Mutational analysis of a nanobody designed against a helix-turn-helix domain protein

The target is a helix-turn-helix domain protein, with the sequence: MTIGKRIREVRLQNDMSLRDFAELIEVTDTAVMEWEKGISNIPFVCAIEIADRFDVKLNWLAGLED

The starting nanobody, numbered sequentially rather than by an antibody scheme, is: QVQLQESGGGLVQPGGSLRLSCAASGLTVSTNGMGWFRQAPGKEREFVAMIGRILGRTDYADSVKGRFTISRDNGKNTVYLQMDSLKPEDTAVYYCAARTRFGGSPYRPEGVDSWGQGTQVTVSS

Folding the sequences together gives this model.
Amino acid sequence: MTIGKRIREVRLQNDMSLRDFAELIEVTDTAVMEWEKGISNIPFVCAIEIADRFDVKLNWLAGLED
Amino acid sequence: QVQLQESGGGLVQPGGSLRLSCAASGLTVSTNGMGWFRQAPGKEREFVAMIGRILGRTDYADSVKGRFTISRDNGKNTVYLQMDSLKPEDTAVYYCAARTRFGGSPYRPEGVDSWGQGTQVTVSS
Repeated sequence: MTIGKRIREVRLQNDMSLRDFAELIEVTDTAVMEWEKGISNIPFVCAIEIADRFDVKLNWLAGLED
Repeated sequence: QVQLQESGGGLVQPGGSLRLSCAASGLTVSTNGMGWFRQAPGKEREFVAMIGRILGRTDYADSVKGRFTISRDNGKNTVYLQMDSLKPEDTAVYYCAARTRFGGSPYRPEGVDSWGQGTQVTVSS
């Protein structure tokens, strides 16, 4: 899943554990793990949070751009 | 051309407060990632605070959480760092940082594409 891999890429690029990343964006570490593995889809509002906090393009995160 | 001009640094006693300002030109602070880094003598430039370009979400280095607050005034095109409960270990040159591009980390100097000249903050008894 391109979206899940990009979420994981953002997290690891910033040297964050699942817990640290989840706490920052106010979700559970289980939710982040499921998004990264493609088990569940990230809610749009959470994708906006990631884009805002980590300086990534929302369209890139969503897999709409390279 | 982008220019970032810091002001508000100075000498202050432990426990004191300072407010740093970063006036921007050539970019709009509300549509770009903004932050503050600092560098003590003999150390690498380290992350202090950031404010996001979409929702204005903030994050802080653990060493300053609860004491420092980043904010911006879009009408003045200026970013602020309110520093309370200052400690000697906060002594450093403070740099305003702008991120107009994407794809880097807001926590690392390598992702910053425009720096201010820096303003000295000295916390000493």

All structures and mutational effects described here are predictions from a structural model, plausible but untested by experiment.

The first variant carries G104R and R108Y, both in CDR3, and scores far below the starting design, its parent. In the parent, binder Arg108 forms a salt bridge with target Asp15 and a hydrogen bond to the backbone of target Gln13, while binder Gly104 grazes target Phe54 and Asp55. The variant cannot be placed reliably on the target. Loss of the charge pair or crowding at position 104 could be responsible.

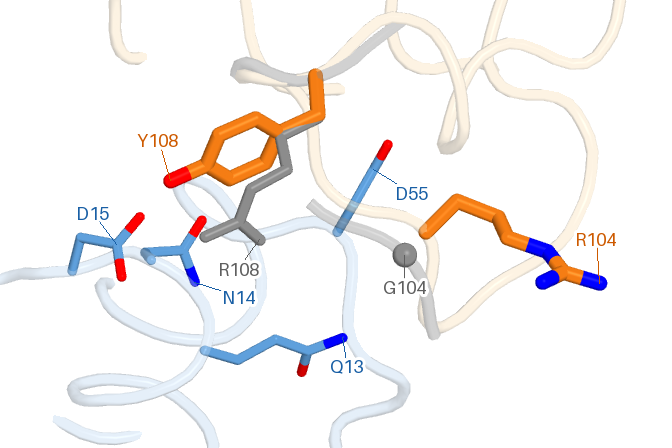
R108Y and G104R, with the variant laid onto the parent's pose, showing old side chains in gray, new ones in orange and target Gln13, Asn14, Asp15 and Asp55 in blue. Each close-up shows one of several predicted models, with close polar atoms joined by dashes; the text goes by what most predictions agree on, which may be fewer bonds.

With R53N in CDR2 and G104T in CDR3, predicted affinity decreases sharply. Binder Arg53 normally pairs with target Asp55 and makes a backbone hydrogen bond to target Asp52. A short, neutral asparagine cannot reproduce the salt bridge, and threonine restricts a backbone that glycine leaves flexible. Either may explain why no dependable binding mode emerges.

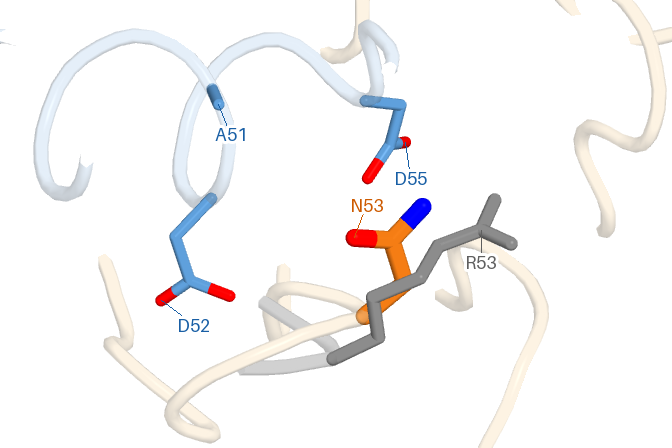
R53N beside target Ala51, Asp52 and Asp55.

Combining R57I in CDR2 with S105R in CDR3 increases predicted affinity, and this variant becomes the parent. Binder Arg57 forms a salt bridge with target Glu49 but also lies close to the like charge of target Arg53. Isoleucine preserves the packing against target Glu49, Asp52 and Arg53 and the backbone hydrogen bond to Asp52, so relief of repulsion may outweigh the lost salt bridge. Position 105 trades a hydrogen bond to target Asn14 for packing against Gln13. Binder Gly104 gains backbone hydrogen bonds to target Gln13, Asn14 and Asp55, while binder Met50 and Thr58 lose their packing and hydrogen bond, respectively, with target Arg53. The contributions of the two mutations cannot be separated.

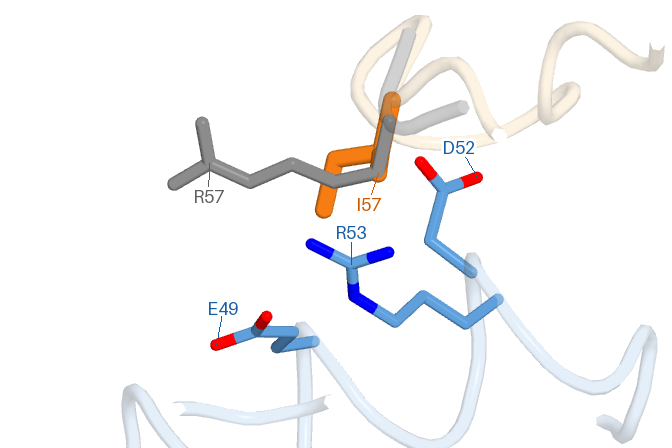
R57I with target Glu49, Asp52 and Arg53.

The adjacent CDR3 mutations G104N and R105V give a variant that scores far below the new parent. Its position on the target is uncertain. A side chain at 104 may disturb the backbone hydrogen bonds that glycine makes there, and valine may be too short to replace binder Arg105 against target Gln13.

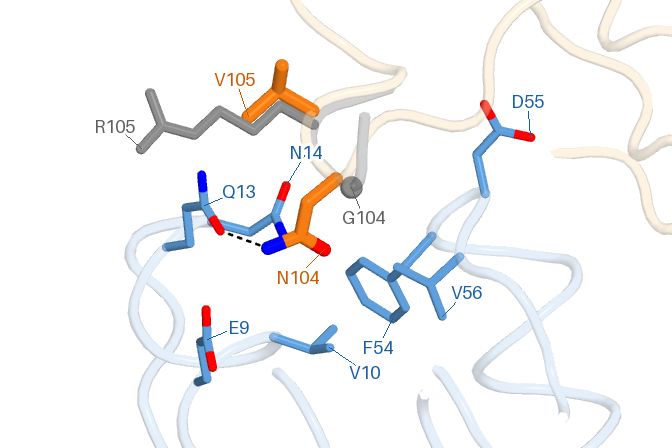
G104N and R105V among target Glu9, Val10, Gln13, Asn14, Phe54, Asp55 and Val56.

N32L in CDR1, together with F102W in CDR3, leaves predicted affinity essentially unchanged, and neither is kept. Position 32 has no persistent contact with the target as either residue. Binder Trp102 lies against target Asp55, Val56 and Lys57 just as phenylalanine does, suggesting that this loop accepts a larger ring. An added backbone hydrogen bond between binder Gly104 and target Phe54 brings no evident benefit.

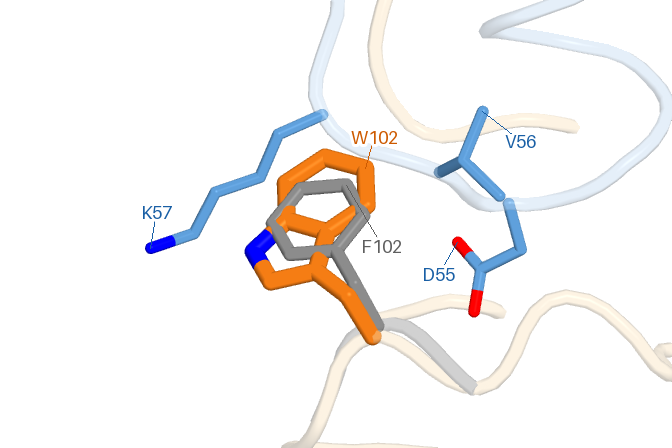
F102W beside target Asp55, Val56 and Lys57.

A variant with G56N in CDR2 and F102R in CDR3 shows a large decrease in predicted affinity. The model finds no convincing arrangement for the complex. Arginine at 102 removes the aromatic ring and would bring positive charge near target Lys57, while asparagine at 56 may distort the backbone through which glycine bonds to target Asp52.

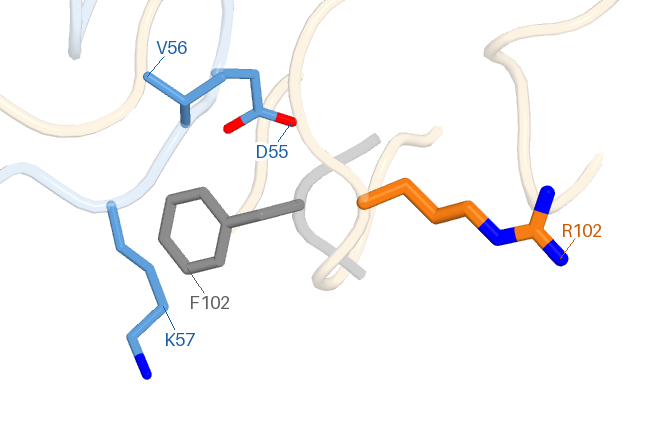
F102R with target Asp55, Val56 and Lys57.

When R99K and F102Y are introduced into CDR3, the variant scores far below the parent. Binder Lys99 retains arginine's packing and salt bridge with target Asp55, and binder Tyr102 still covers target Asp55, Val56 and Lys57. The contacts therefore do not explain the drop. One possibility is a cost for partly burying the tyrosine hydroxyl without a partner.

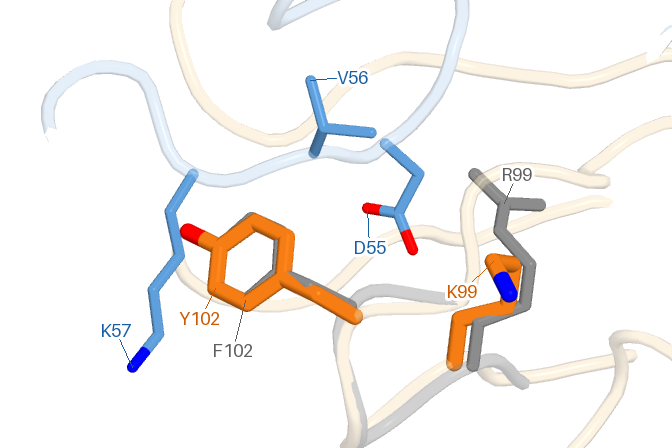
F102Y and R99K near target Asp55, Val56 and Lys57.

G52H in CDR2 and R101Y in CDR3 together decrease predicted affinity greatly. In the parent, binder Gly52 only brushes target Asp52, and binder Arg101 is similarly marginal at target Asp55, yet the variant has no well-defined placement. Histidine may not fit in the space left by glycine, or either mutation may reshape its loop.

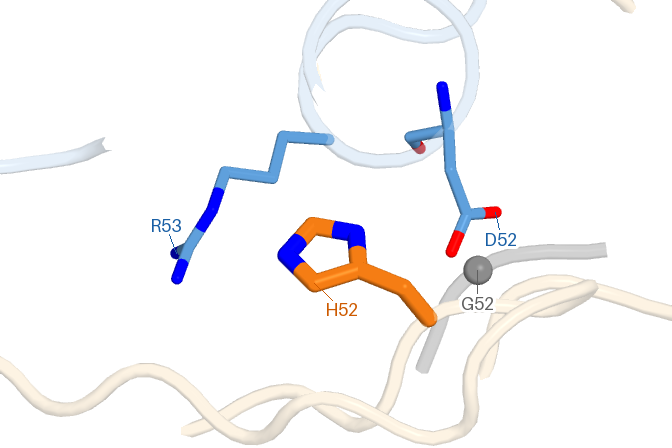
G52H next to target Asp52 and Arg53.

The CDR2 variant carrying L55I and T58M scores above the parent and replaces it. Binder Leu55 rests against target Ile48 and makes a backbone hydrogen bond to Asp52. Isoleucine keeps both interactions and also packs against Asp52, so its branching may fit this helix better. Methionine at 58, like threonine, scarcely reaches target Arg53, but neighboring binder Asp59 gains a salt bridge to that residue. Either mutation could underlie the gain.

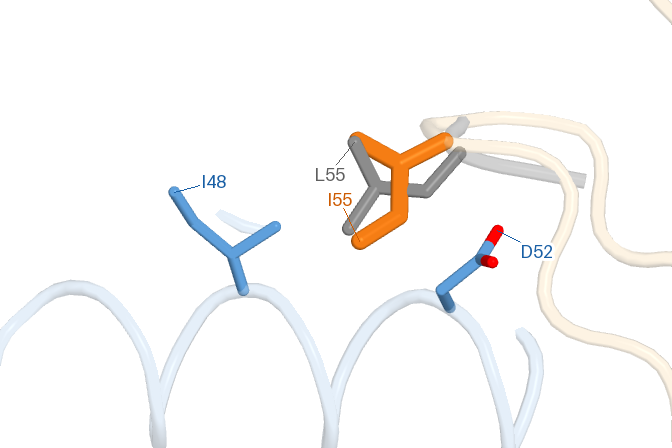
L55I beside target Ile48 and Asp52.

With I54R in CDR2 and G104R in CDR3, the design scores far below its parent, and no reliable complex is predicted. Binder Ile54 ordinarily sits against target Ala51 and Asp52, a spot that may suit a compact nonpolar group better than a long charged one. Arginine at 104 may also disrupt the glycine's backbone hydrogen bonds to target Asn14 and Asp55.

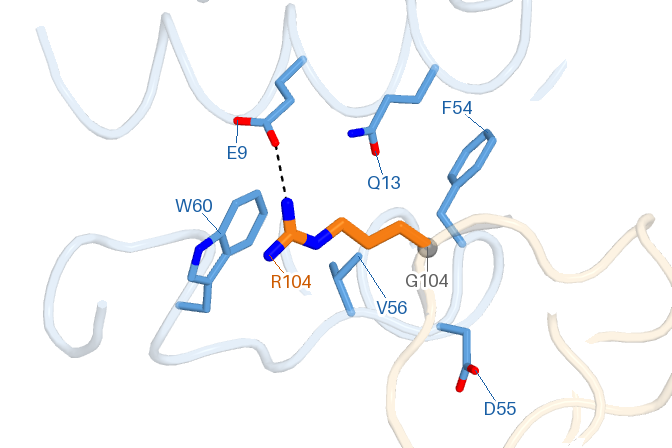
G104R among target Glu9, Gln13, Phe54, Asp55, Val56 and Trp60.

Pairing I54E with F102Y produces a steep decrease in predicted affinity. Binder Glu54 keeps the backbone hydrogen bond and packing with target Asp52, but loses contact with Ala51 and sets one acidic side chain beside another. Binder Tyr102 touches the same residues as phenylalanine. Repulsion at 54 is a plausible cause, although F102Y also appears in an earlier low-scoring variant and may contribute. A new backbone hydrogen bond from binder Gly103 to target Gln13 does not compensate.

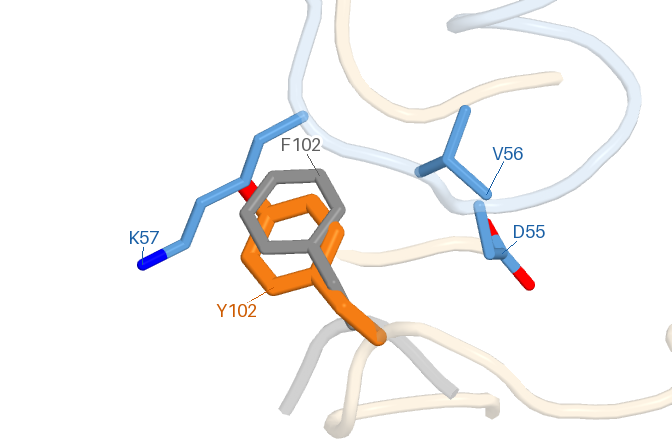
F102Y with target Asp55, Val56 and Lys57.

The variant with G56S and G104L scores below the parent. Binder Ser56 preserves the backbone hydrogen bond to target Asp52. Binder Leu104 reaches target Glu9, Gln13, Val56 and Trp60 and keeps the backbone bond to Asn14, but loses the one to Asp55. Binder Arg108 also regains its salt bridge with target Asp15. A side chain can thus be accommodated at 104, and its nonpolar packing may explain why this decrease is milder than in the earlier variants at that position. Even so, the additional contacts yield no net gain.

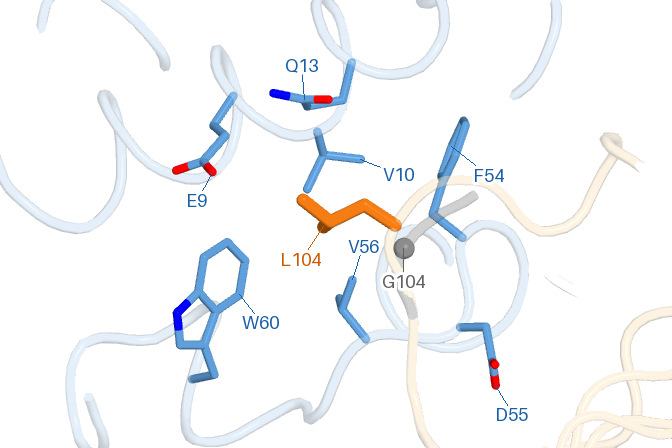
G104L among target Glu9, Val10, Gln13, Phe54, Asp55, Val56 and Trp60.

Introducing R99K with F102W increases predicted affinity, and both mutations are carried forward. Binder Lys99 maintains the salt bridge to target Asp55, and binder Trp102 maintains the packing against target Asp55, Val56 and Lys57. The new contact lies elsewhere, in a hydrogen bond from binder Tyr107 to the backbone of target Arg53. Because R99K scores poorly alongside F102Y, the comparison suggests that tryptophan suits this site much better than tyrosine, although the parents differ. F102W is neutral alongside N32L, so the gain cannot be assigned to tryptophan alone.

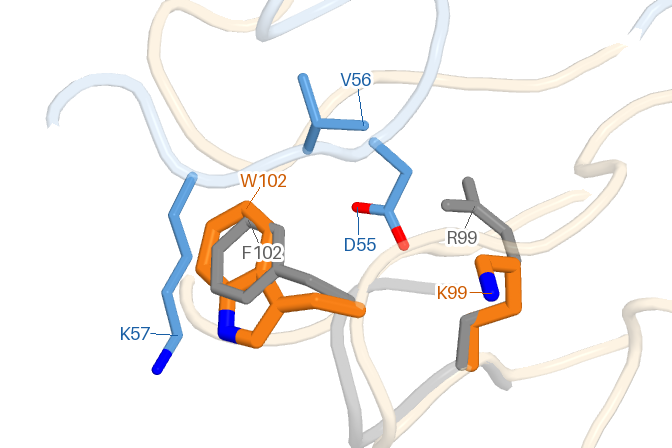
F102W and R99K beside target Asp55, Val56 and Lys57.

N32L in CDR1 and V112I in CDR3 yield a variant that scores about level with the parent and is not retained. Neither position engages the target consistently, before or after mutation, which fits the lack of effect.

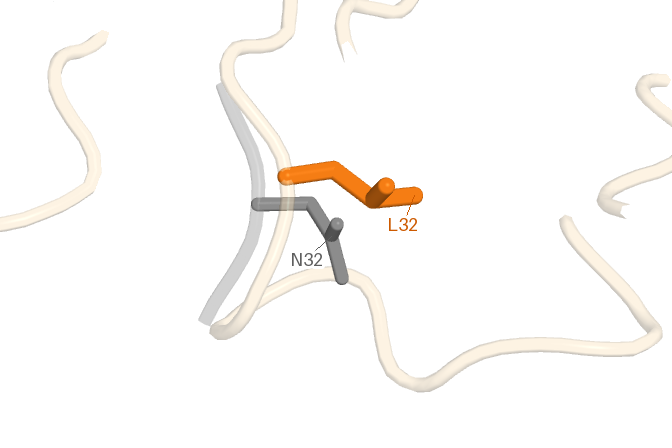
N32L, with no target residue close enough to be drawn.

On substitution of I55Y in CDR2 and G104Q in CDR3, predicted affinity decreases markedly. The bound arrangement becomes uncertain. Tyrosine may be too bulky for the place that binder Ile55 occupies against target Ile48 and Asp52. Binder Gly104 has only glancing contact with target Gln13 and Asn14 in this parent, so any cost of glutamine may lie in loop shape.

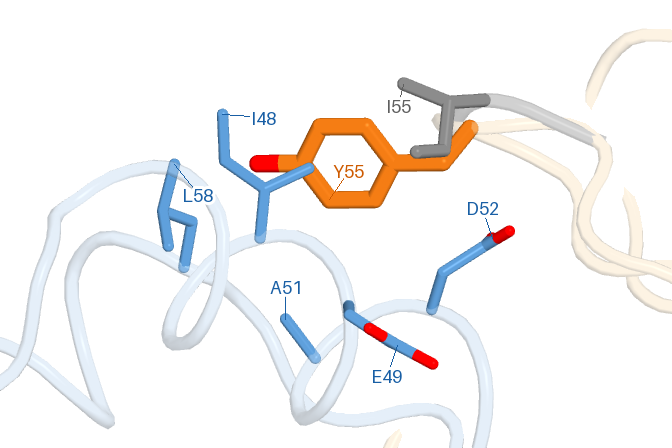
I55Y, with the variant laid onto the parent's pose, near target Ile48, Glu49, Ala51, Asp52 and Leu58.

The CDR3 mutations P106I and V112I make no appreciable difference to predicted affinity, and the parent stands. Binder Pro106 contacts target Phe54 and Asp55, whereas isoleucine contacts Phe54 and adds a backbone hydrogen bond to Asn14. Binder Arg105 gains packing against target Gln13, but binder Tyr107 loses both its hydrogen bond to target Arg53 and its packing against Phe54. These changes may roughly cancel, and position 112 still has no lasting contact.

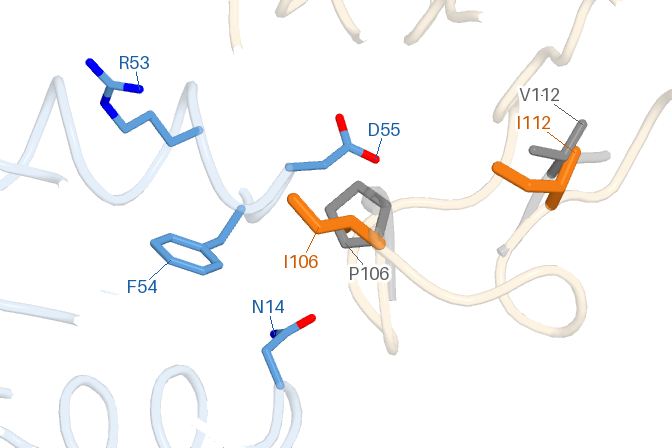
P106I and V112I with target Asn14, Arg53, Phe54 and Asp55.

The best design overall carries L55I, R57I, T58M, R99K, F102W and S105R. It scores far above the starting nanobody and has a confidently predicted interface. Its sequence is: QVQLQESGGGLVQPGGSLRLSCAASGLTVSTNGMGWFRQAPGKEREFVAMIGRIIGIMDYADSVKGRFTISRDNGKNTVYLQMDSLKPEDTAVYYCAAKTRWGGRPYRPEGVDSWGQGTQVTVSS

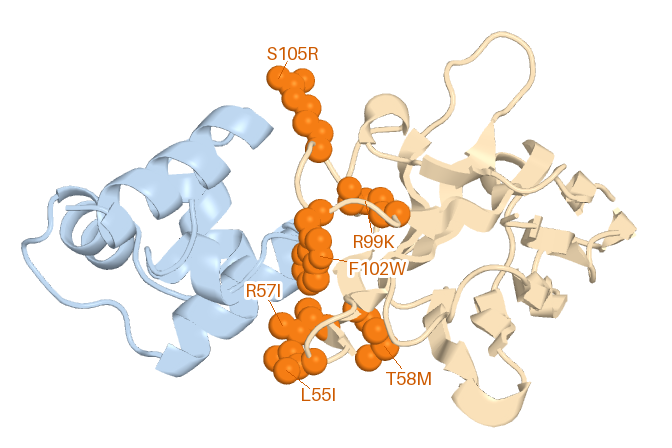
The final complex, with the target in pale blue, the binder in pale orange and side chains that differ from the start as orange spheres.

The predictions favor a binder that engages this target through CDR2 and CDR3, centered on target Asp52 and Asp55. In CDR2, the backbone of binder residues 53 to 57 forms hydrogen bonds to target Asp52, while isoleucines at 54, 55 and 57 cover the helix from target Ile48 to Arg53. Charges are favored where they meet an opposite charge: binder Arg53 and Lys99 with target Asp55, binder Asp59 with target Arg53, and binder Arg105 with target Asp15. Arg105 also bonds to the backbone of target Gln13, taking over the role first held by binder Arg108. Elsewhere in CDR3, the predictions favor tryptophan or phenylalanine at 102 against target Asp55, Val56 and Lys57, a backbone hydrogen bond from binder Gly103 to target Asp55, and binder Pro106 and Tyr107 against target Phe54, with isoleucine tolerated at 106.

The predictions also favor keeping binder Gly104, since every variant that replaces it scores lower. They argue against tyrosine or arginine at 102, a charged residue at 54, bulky rings at 52 or 55, loss of the positive charge at 53, and a positive charge beside target Arg53. Because every mutation is evaluated as part of a pair, these preferences for individual positions remain inferences.